Target, a PqqD family protein from Lachnospiraceae (possibly a single domain of it): METCRRVKIAVRRHVMYKRRERPYQKIKNDTRTLVLAGDQKSIIILNETAFVIWETCDGLNLRELVKKILELYKLPEEEYQATIENDCQNILTYLAENGLIKEYH

Starting nanobody: QVKLEESGGGLVQAGGSLRLSCAASGRTLSVWLMGWFRQTPGKERELVAAINTFLGTTHYADSVKGRFTISRDNAKSTVYLQMNSLKPEDTAVYYCAAELFSRVDYYWGPGTQVTVSS

Computed backbone of the complex, before any changes:
Amino acid sequence: METCRRVKIAVRRHVMYKRRERPYQKIKNDTRTLVLAGDQKSIIILNETAFVIWETCDGLNLRELVKKILELYKLPEEEYQATIENDCQNILTYLAENGLIKEYH
Amino acid sequence: QVKLEESGGGLVQAGGSLRLSCAASGRTLSVWLMGWFRQTPGKERELVAAINTFLGTTHYADSVKGRFTISRDNAKSTVYLQMNSLKPEDTAVYYCAAELFSRVDYYWGPGTQVTVSS
């Protein structure tokens, strides 16, 4: 279990993210955004943090993205790094599933 | 998981003031946004005020701007809504809401009734 997790993390270090352009519209009187998914038929909702990650992730790997997010939100690395890394990974998975980003090496 | 507890609702005359409190407990490190929504019977919940718990920046609905103020404690686990110059139109159930960094949905408190008379 731990060995498998360590290998999975090491492989993810080389994964880069490419932002895909998609039509979007900010919801009036709300912090959320409607986005046309990659299938060009489904409408998904991004909260502010997911939208920020979508804008920020282009050309970065997970470690670089987490560093930028910690800096952007002025979060101390020692306290927040693990939590933000996990949350970024979850958001990136969601964005990829909906065609808003792609992974490459 | 996050648990939210609101307090401070009640009955007040028009022109009066109330202060709502909402305390968060549980997985609070991921909570990046806290605030209040309100709802009247037969209508959707509407955003009233929110605070970015990481940065401290605030957002207000147009209908409450200049009258309501959202703030937070030093530990960033409790937020306050100071409601001044209350109007009968502000009568609603007020729900504390929290959003985790990785989530699109809100965690909700049980709600507290605010009633503005006359």
């Amino acid at each position: 279990m731990e060995t498998c997790r360590r290998v999975k993390i090491a492989v993810r270090r080389h994964v880069m993210y490419k932002r895909r352009e998609r039509p979007y519209q900010k919801i009036k009187n709300d912090t959320r955004t409607l986005v046309l998914a990659g299938d060009q038929k489904s409408i998904i909702i991004l909260n502010e943090t997911a939208f920020v990650i979508w804008e920020t992730c282009d050309g970065l790997n997970l470690r670089e993205l987490v560093k930028k997010i910690l800096e952007l939100y002025k979060l101390p690395e020692e306290e927040y790094q693990a939590t933000i890394e996990n949350d970024c990974q979850n958001i990136l998975t969601y964005l990829a599933e909906n065609g808003l980003i792609k992974e490459y090496h | 998981q996050v648990k939210l507890e609101e307090s401070g609702g009640g009955l007040v005359q028009a022109g009066g003031s109330l202060r709502l409190s909402c305390a968060a407990s549980g997985r609070t490190l991921s909570v990046w946004l806290m605030g209040w929504f309100r709802q009247t019977p037969g209508k959707e919940r509407e955003l009233v005020a929110a605070i970015n718990t990481f940065l401290g920046t605030t957002h207000y609905a147009d209908s409450v701007k200049g009258r309501f103020t959202i703030s937070r404690d030093n530990a960033k686990s409790t937020v306050y809504l100071q409601m001044n110059s209350l109007k009968p139109e502000d009568t609603a159930v007020y729900y504390c809401a929290a959003e985790l960094f990785s989530r699109v949905d809100y965690y909700w408190g049980p709600g507290t009734q605010v009633t503005v008379s006359s």

The site comprised the target's helical residues Glu48 to Ala50, Ile53, Ile69, Leu72, Tyr73 and a stretch from Glu79 to Ile91, along with Ile45 in a strand and Asn29 to Arg32, Asn47, Lys74 and Leu75 in loops. At the outset, the binder's Phe101 lay among the helices, flanked by contacts from CDR1 and CDR2. Numbering is sequential along each chain, not by an antibody scheme. All structures and outcomes were predicted by a model, and none was tested experimentally. Each mutant was built on and compared with the baseline, the best design up to that point.

## Mutant 1

Changing Leu29 to Arg in CDR1 and Val104 to Asp in CDR3 gave a large predicted loss. Leu29 had rested against the target's Glu79 and Tyr80, while Val104 grazed its Ile45 and Asn47. Charges may be poorly suited to these partly nonpolar surfaces, but the model could not place the mutant reliably.

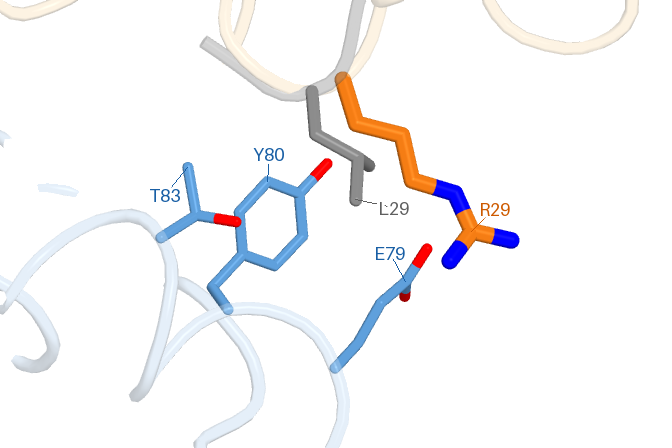
Leu29 to Arg, with the mutant laid onto the baseline pose, showing the old side chain in gray, the new in orange and target Glu79, Tyr80 and Thr83 in blue. These views use one predicted model apiece and draw its polar contacts as dashes; a bond that most other predictions lack is treated as absent in the text.

## Mutant 2

With Leu29 to Phe and, in CDR2, Phe54 to Tyr, the design ranked worse. Phe54 had lain against the target's Tyr73 and Leu75. Both changes added bulk at existing contacts, but the new pose was too uncertain to show whether either caused crowding.

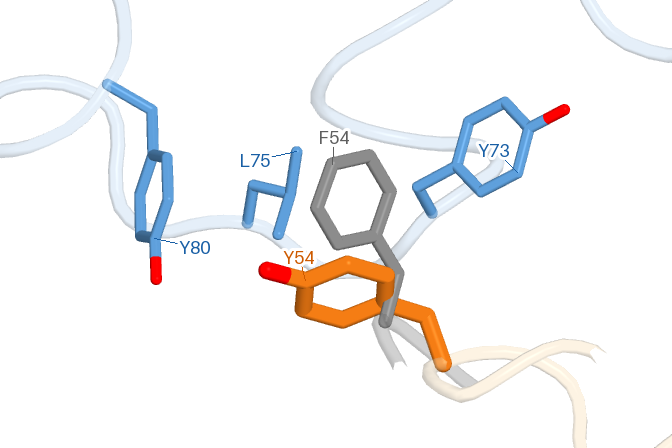
Phe54 to Tyr beside target Tyr73, Leu75 and Tyr80.

## Mutant 3

His59 to Phe in CDR2 and Leu100 to Arg in CDR3 produced a large predicted gain. His59 had lacked a stable contact, whereas Phe59 lay against the target's Asn29, Asp30 and Thr31. Arg100, like the leucine, only brushed target Asn47, and binder Ser30 lost its hydrogen bond to target Asp87. The added loop contact may have helped, though the two changes could not be separated. Both entered the baseline.

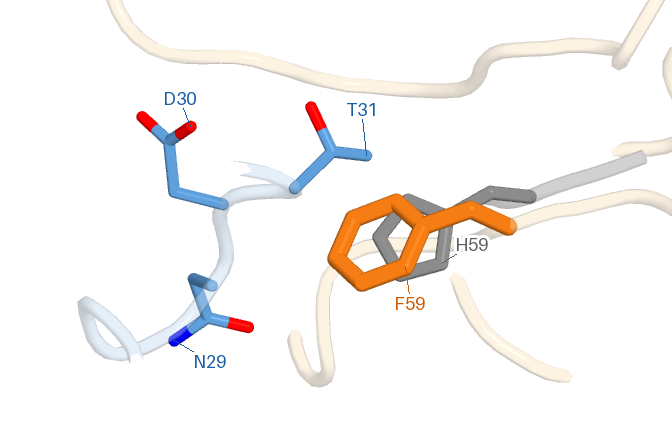
His59 to Phe beside target Asn29, Asp30 and Thr31.

## Mutant 4

Leu29 to Ile, paired with Tyr106 to Leu in CDR3, ranked far worse. Ile29 kept the contact with target Tyr80 but not Glu79, suggesting that side-chain shape mattered as well as hydrophobicity. Leu106 gave up the tyrosine's light contact with target Thr31 and Arg32, and binder Ser102 came away from target Ile91.

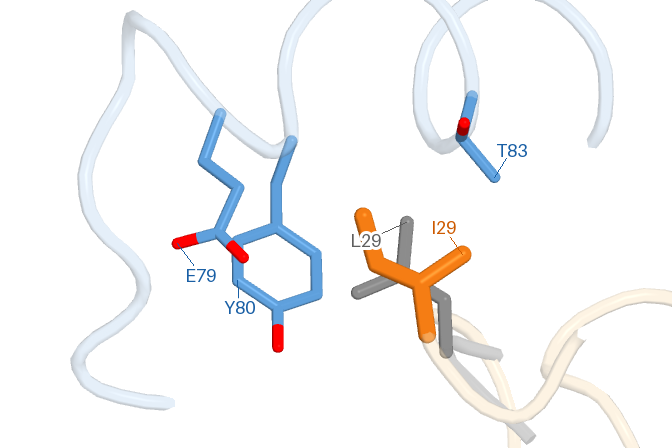
Leu29 to Ile beside target Glu79, Tyr80 and Thr83.

## Mutant 5

Phe101 to Leu, Ser102 to Thr and Arg103 to Tyr made binding much less likely, by the model. Phe101 had reached the target's Thr49, Ile53, Ile69, Tyr73, Ile84 and Asp87; leucine retained only Thr49 and Asp87, apparently leaving the hydrophobic pocket unfilled. The backbone hydrogen bonds from binder positions 102 and 103 to target Thr49 and Asn47 also disappeared.

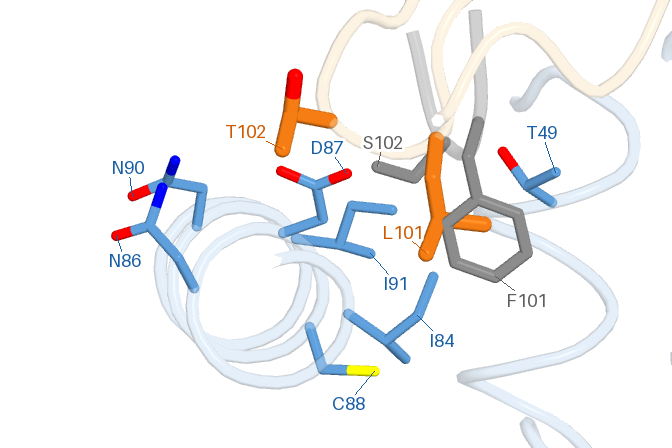
Phe101 to Leu and Ser102 to Thr near target Thr49, Ile84, Asp87 and Ile91.

## Mutant 6

Leu33 to Arg in CDR1 and Arg103 to Thr were expected to hurt greatly. Where leucine had grazed target Thr31, Arg33 hydrogen-bonded to it and formed a salt bridge with Glu48. Thr103 kept the backbone bond to target Asn47 and added contact with Ala50 and Ile91. These additions may have come at the expense of neighboring packing, since binder Glu99 no longer packed against target Asn47, nor Ser102 against Ile91.

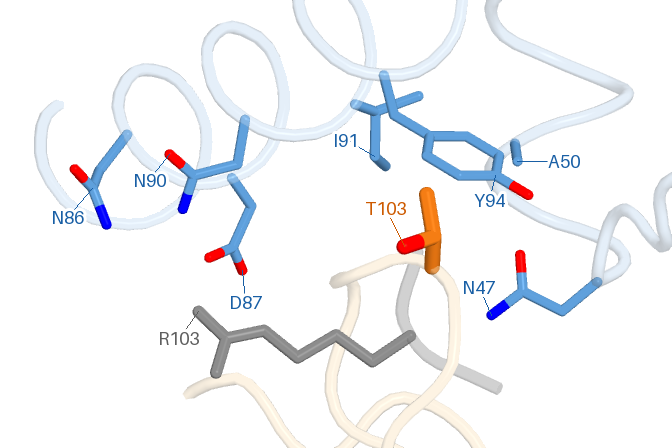
Arg103 to Thr near target Asn47, Ala50 and Ile91.

## Mutant 7

A large predicted loss followed Leu33 to Thr and Phe101 to Ile. Ile101 retained only target Asp87, and Thr33 skimmed Glu48 instead of Thr31. The binder's Trp32 left target Glu48 for Ile69, Tyr73 and Ile84, previously partners of Phe101. The interface thus seemed to rearrange around another aromatic ring, without making up the loss.

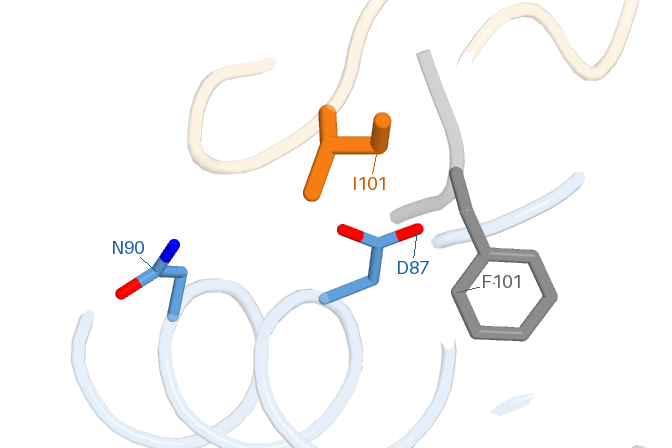
Phe101 to Ile near target Asp87 and Asn90, with the old binder laid onto the new pose.

## Mutant 8

The mutant carrying Leu33 to His and, in CDR2, Asn52 to Val ranked far worse. The original residues had only lightly touched target Thr31 and Tyr73, respectively. No dependable pose emerged, and such slight contacts did not explain the result.

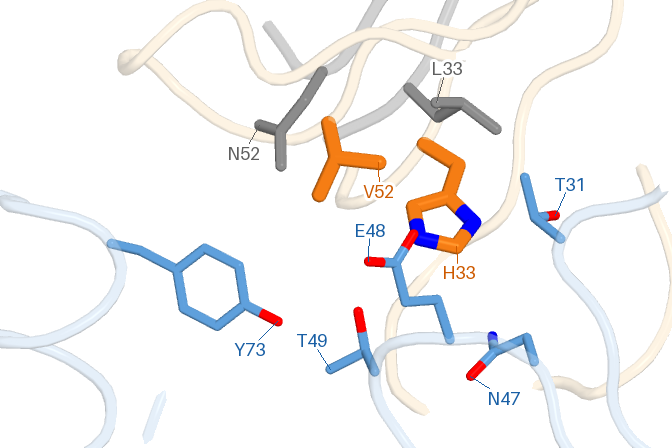
Leu33 to His and Asn52 to Val near target Thr31, Glu48 and Tyr73.

## Mutant 9

Val104 to Pro and Tyr106 to Arg made the nanobody more likely to bind, by the model. Pro104 kept valine's contact with target Ile45 and gained a backbone hydrogen bond to Arg32, perhaps by restraining CDR3. Arg106 formed a salt bridge with target Asp30 and lay against Arg32 despite their like charges. Binder Phe101 also reached target Cys88, while Phe59 withdrew from the target loop. Both changes were carried forward, their separate contributions unknown.

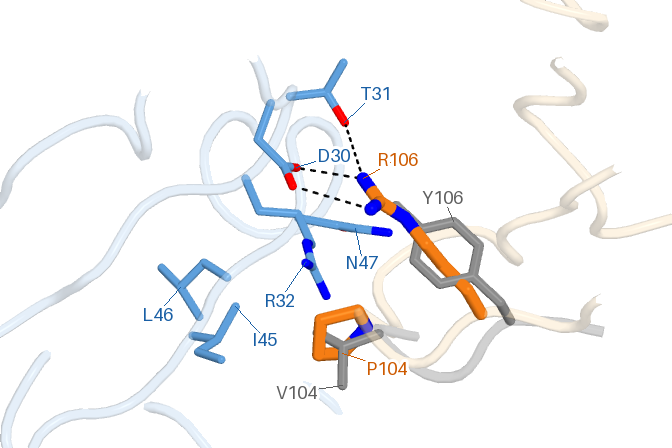
Val104 to Pro and Tyr106 to Arg beside target Asp30, Thr31, Arg32 and Ile45.

## Mutant 10

Together, Leu29 to Glu, Ser102 to Asn and Arg103 to Tyr ranked far worse. Glu29 lost contact with target Glu79, possibly through charge repulsion. Asn102 traded target Thr49, Ala50 and Ile91 for Asp87 and Asn90. Tyr103 spread across the target from Ile45 to Tyr94, but the backbone bonds from binder position 103 to target Asn47 and from Pro104 to Arg32 were lost. Broader contact evidently did not compensate.

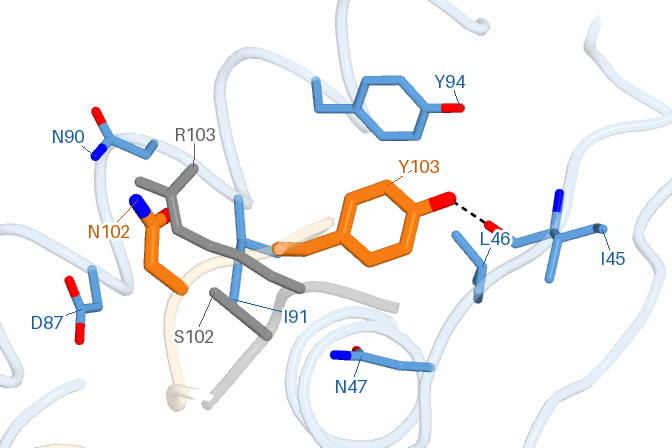
Arg103 to Tyr and Ser102 to Asn near target Ile45, Asn47, Asn90 and Tyr94.

## Mutant 11

Phe54 to Trp, with Phe59 returned to His, brought a large predicted loss. Trp54 lay against the same target residues as before, Tyr73 and Leu75, and position 59 had no lasting contact either way. Binder Pro104 lost its bond to target Arg32, but the local contacts offered little explanation.

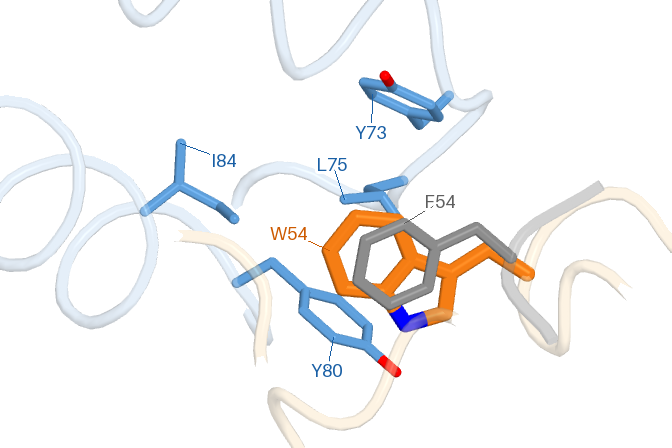
Phe54 to Trp beside target Tyr73, Leu75, Tyr80 and Ile84.

## Mutant 12

Leu29 to Tyr, Leu55 to Ile in CDR2 and Ser102 to Asp left the design far less likely to bind, by the model. Leu55 had rested on target Tyr73 and Lys74, and Ser102 on Ala50 and Ile91. Aspartate would put a charge beside that nonpolar surface and near target Asp87, although without a trustworthy pose this remained conjecture.

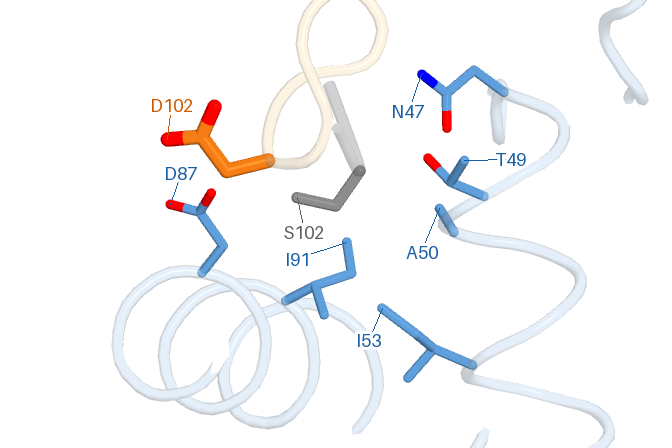
Ser102 to Asp near target Thr49, Ala50, Asp87 and Ile91, with the mutant laid onto the baseline pose.

## Mutant 13

Combining Asn52 to Ser with Phe54 to Trp was expected to hurt substantially. Trp54 extended to target Tyr80, while Ser52 dropped the faint contact with Tyr73. The hydrogen bonds from binder Glu99 to target Asn47 and from Pro104 to Arg32 were lost, suggesting a disturbance that reached CDR3.

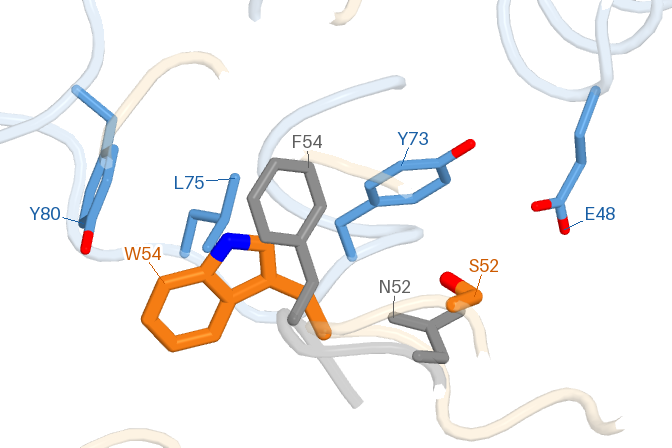
Phe54 to Trp and Asn52 to Ser near target Tyr73, Leu75 and Tyr80.

## Mutant 14

Arg100 to His and Phe101 to Trp ranked far worse. Trp101 kept the pocket contacts, added target Ile91 and formed a backbone bond to Thr49, but binder Ser102 lost those same interactions. His100 lacked the backbone bond that Arg100 now made to target Asn47, and binder Leu29 left target Glu79. The larger ring may have displaced its neighbors, though His100 could equally have been responsible.

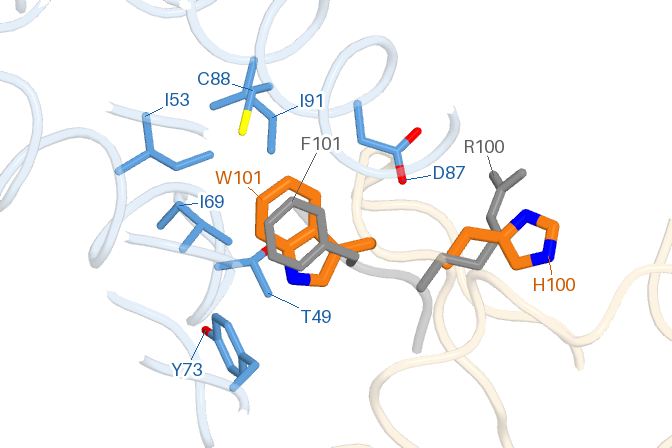
Phe101 to Trp and Arg100 to His, with target Thr49, Ile53, Ile69, Tyr73 and Ile91.

## Mutant 15

Thr53 to Val in CDR2, Phe54 to Trp and Phe59 to His yielded a predicted gain. Trp54 added target Tyr80 to Tyr73 and Leu75, while binder Phe101 lost Tyr73. Positions 53 and 59 made no stable target contact before or after. Only Val53 distinguished this design from mutant 11, so it was decisive in this combination, perhaps by shaping CDR2 to seat the tryptophan. All three changes joined the baseline.

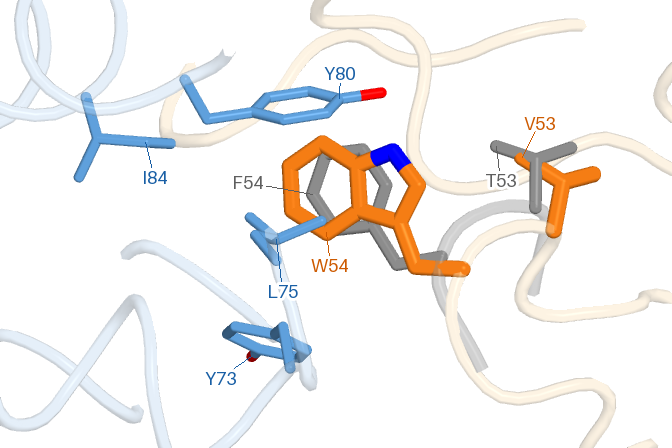
Phe54 to Trp and Thr53 to Val near target Tyr73, Leu75, Tyr80 and Ile84.

## Mutant 16

The model rated binding far less likely after Trp32 to Asn in CDR1 and Leu55 to Thr. Asn32 replaced the ring's packing against target Glu48 and Thr49 with a hydrogen bond to Thr49, and Thr55 kept target Tyr73 but lost Lys74. Binder Ser102 and Pro104 also lost their backbone bonds. Smaller polar side chains probably covered these surfaces less well.

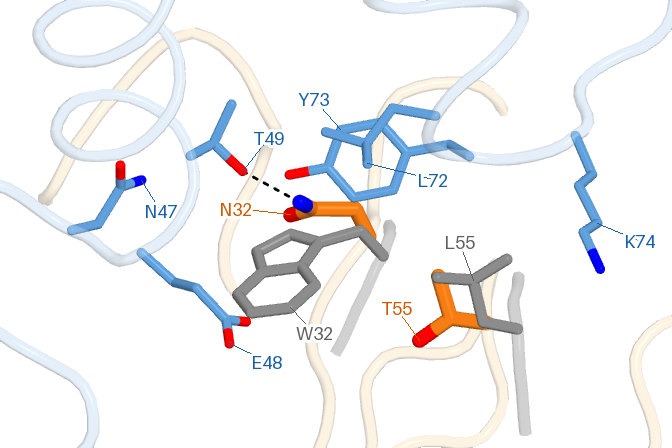
Trp32 to Asn and Leu55 to Thr near target Glu48, Thr49, Tyr73 and Lys74.

## Mutant 17

Phe101 to Leu, Ser102 to Val and Arg106 to Ser resulted in a large predicted loss. The changes removed the ring from the pocket, put a branched side chain beside target Ile91 and eliminated the charge paired with target Asp30. Any of these could have mattered, as the mutant could not be positioned with confidence.

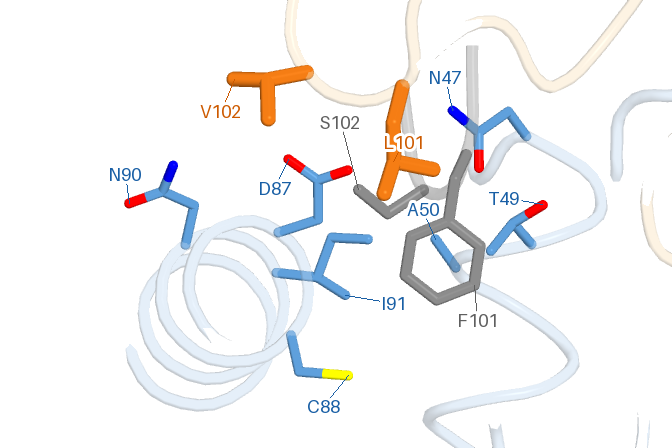
Phe101 to Leu and Ser102 to Val near target Thr49, Asp87, Cys88 and Ile91.

## Mutant 18

With Arg100 to Met and Pro104 to Ala, the design ranked far worse. Met100 preserved the backbone bond to target Asn47, but Ala104 lost the bond to Arg32 and merely brushed Ile45. Binder Arg106 lost its hydrogen bond to target Thr31, and Trp54 shifted from target Tyr80 to Ile84. A more flexible CDR3 was one possible cause.

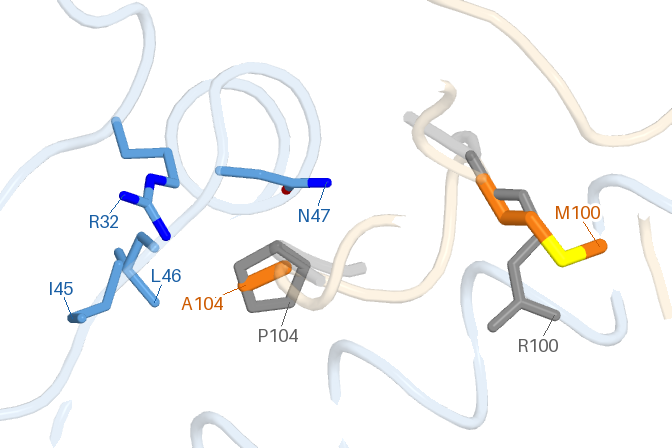
Pro104 to Ala and Arg100 to Met near target Arg32, Ile45 and Asn47.

## Final design and target preferences

Mutant 15 was the best design overall. It ranked far better than the start and had a confidently predicted interface. It carried Thr53 to Val, Phe54 to Trp, Leu100 to Arg, Val104 to Pro and Tyr106 to Arg, with position 59 restored to His.

Final sequence: QVKLEESGGGLVQAGGSLRLSCAASGRTLSVWLMGWFRQTPGKERELVAAINVWLGTTHYADSVKGRFTISRDNAKSTVYLQMNSLKPEDTAVYYCAAERFSRPDRYWGPGTQVTVSS

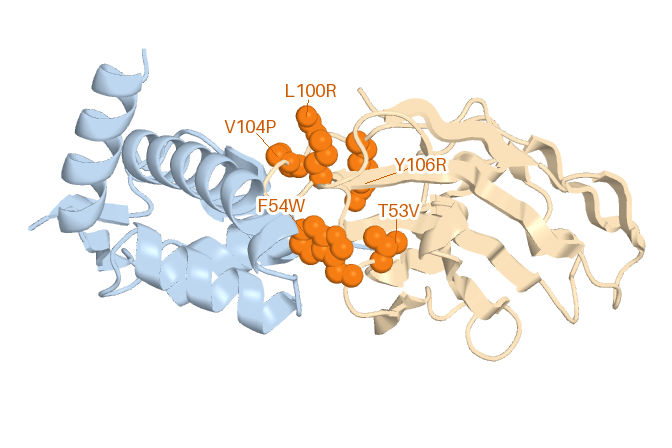
The final complex, with the target in pale blue, the binder in pale orange and side chains differing from the start as orange spheres.

The predictions favored Phe at binder position 101, in the pocket formed by target Thr49, Ile53, Ile69, Ile84, Asp87 and Cys88. Around it, they favored a CDR3 whose backbone bonded to the target: Arg100 and Arg103 to Asn47, a small Ser102 to Thr49, and Pro104 to Arg32. Binder Glu99 also bonded to target Asn47, and Arg106 supplied a positive charge for target Asp30.

On the flanks, the model preferred hydrophobic side chains: binder Leu29 against target Glu79, Tyr80 and Thr83, Trp32 against Glu48 and Thr49, Leu33 against Thr31, and Leu55 against Tyr73 and Lys74. Binder Trp54, covering target Tyr73, Leu75 and Tyr80, was favored only when accompanied by Val53.

Because changes came in groups, individual effects were mostly uncertain. The predictions nonetheless argued against replacing the binder's Leu29, Leu33 or Phe101, enlarging Ser102, putting small polar residues at positions 32 and 55, or adding side-chain contacts at the cost of CDR3's backbone hydrogen bonds.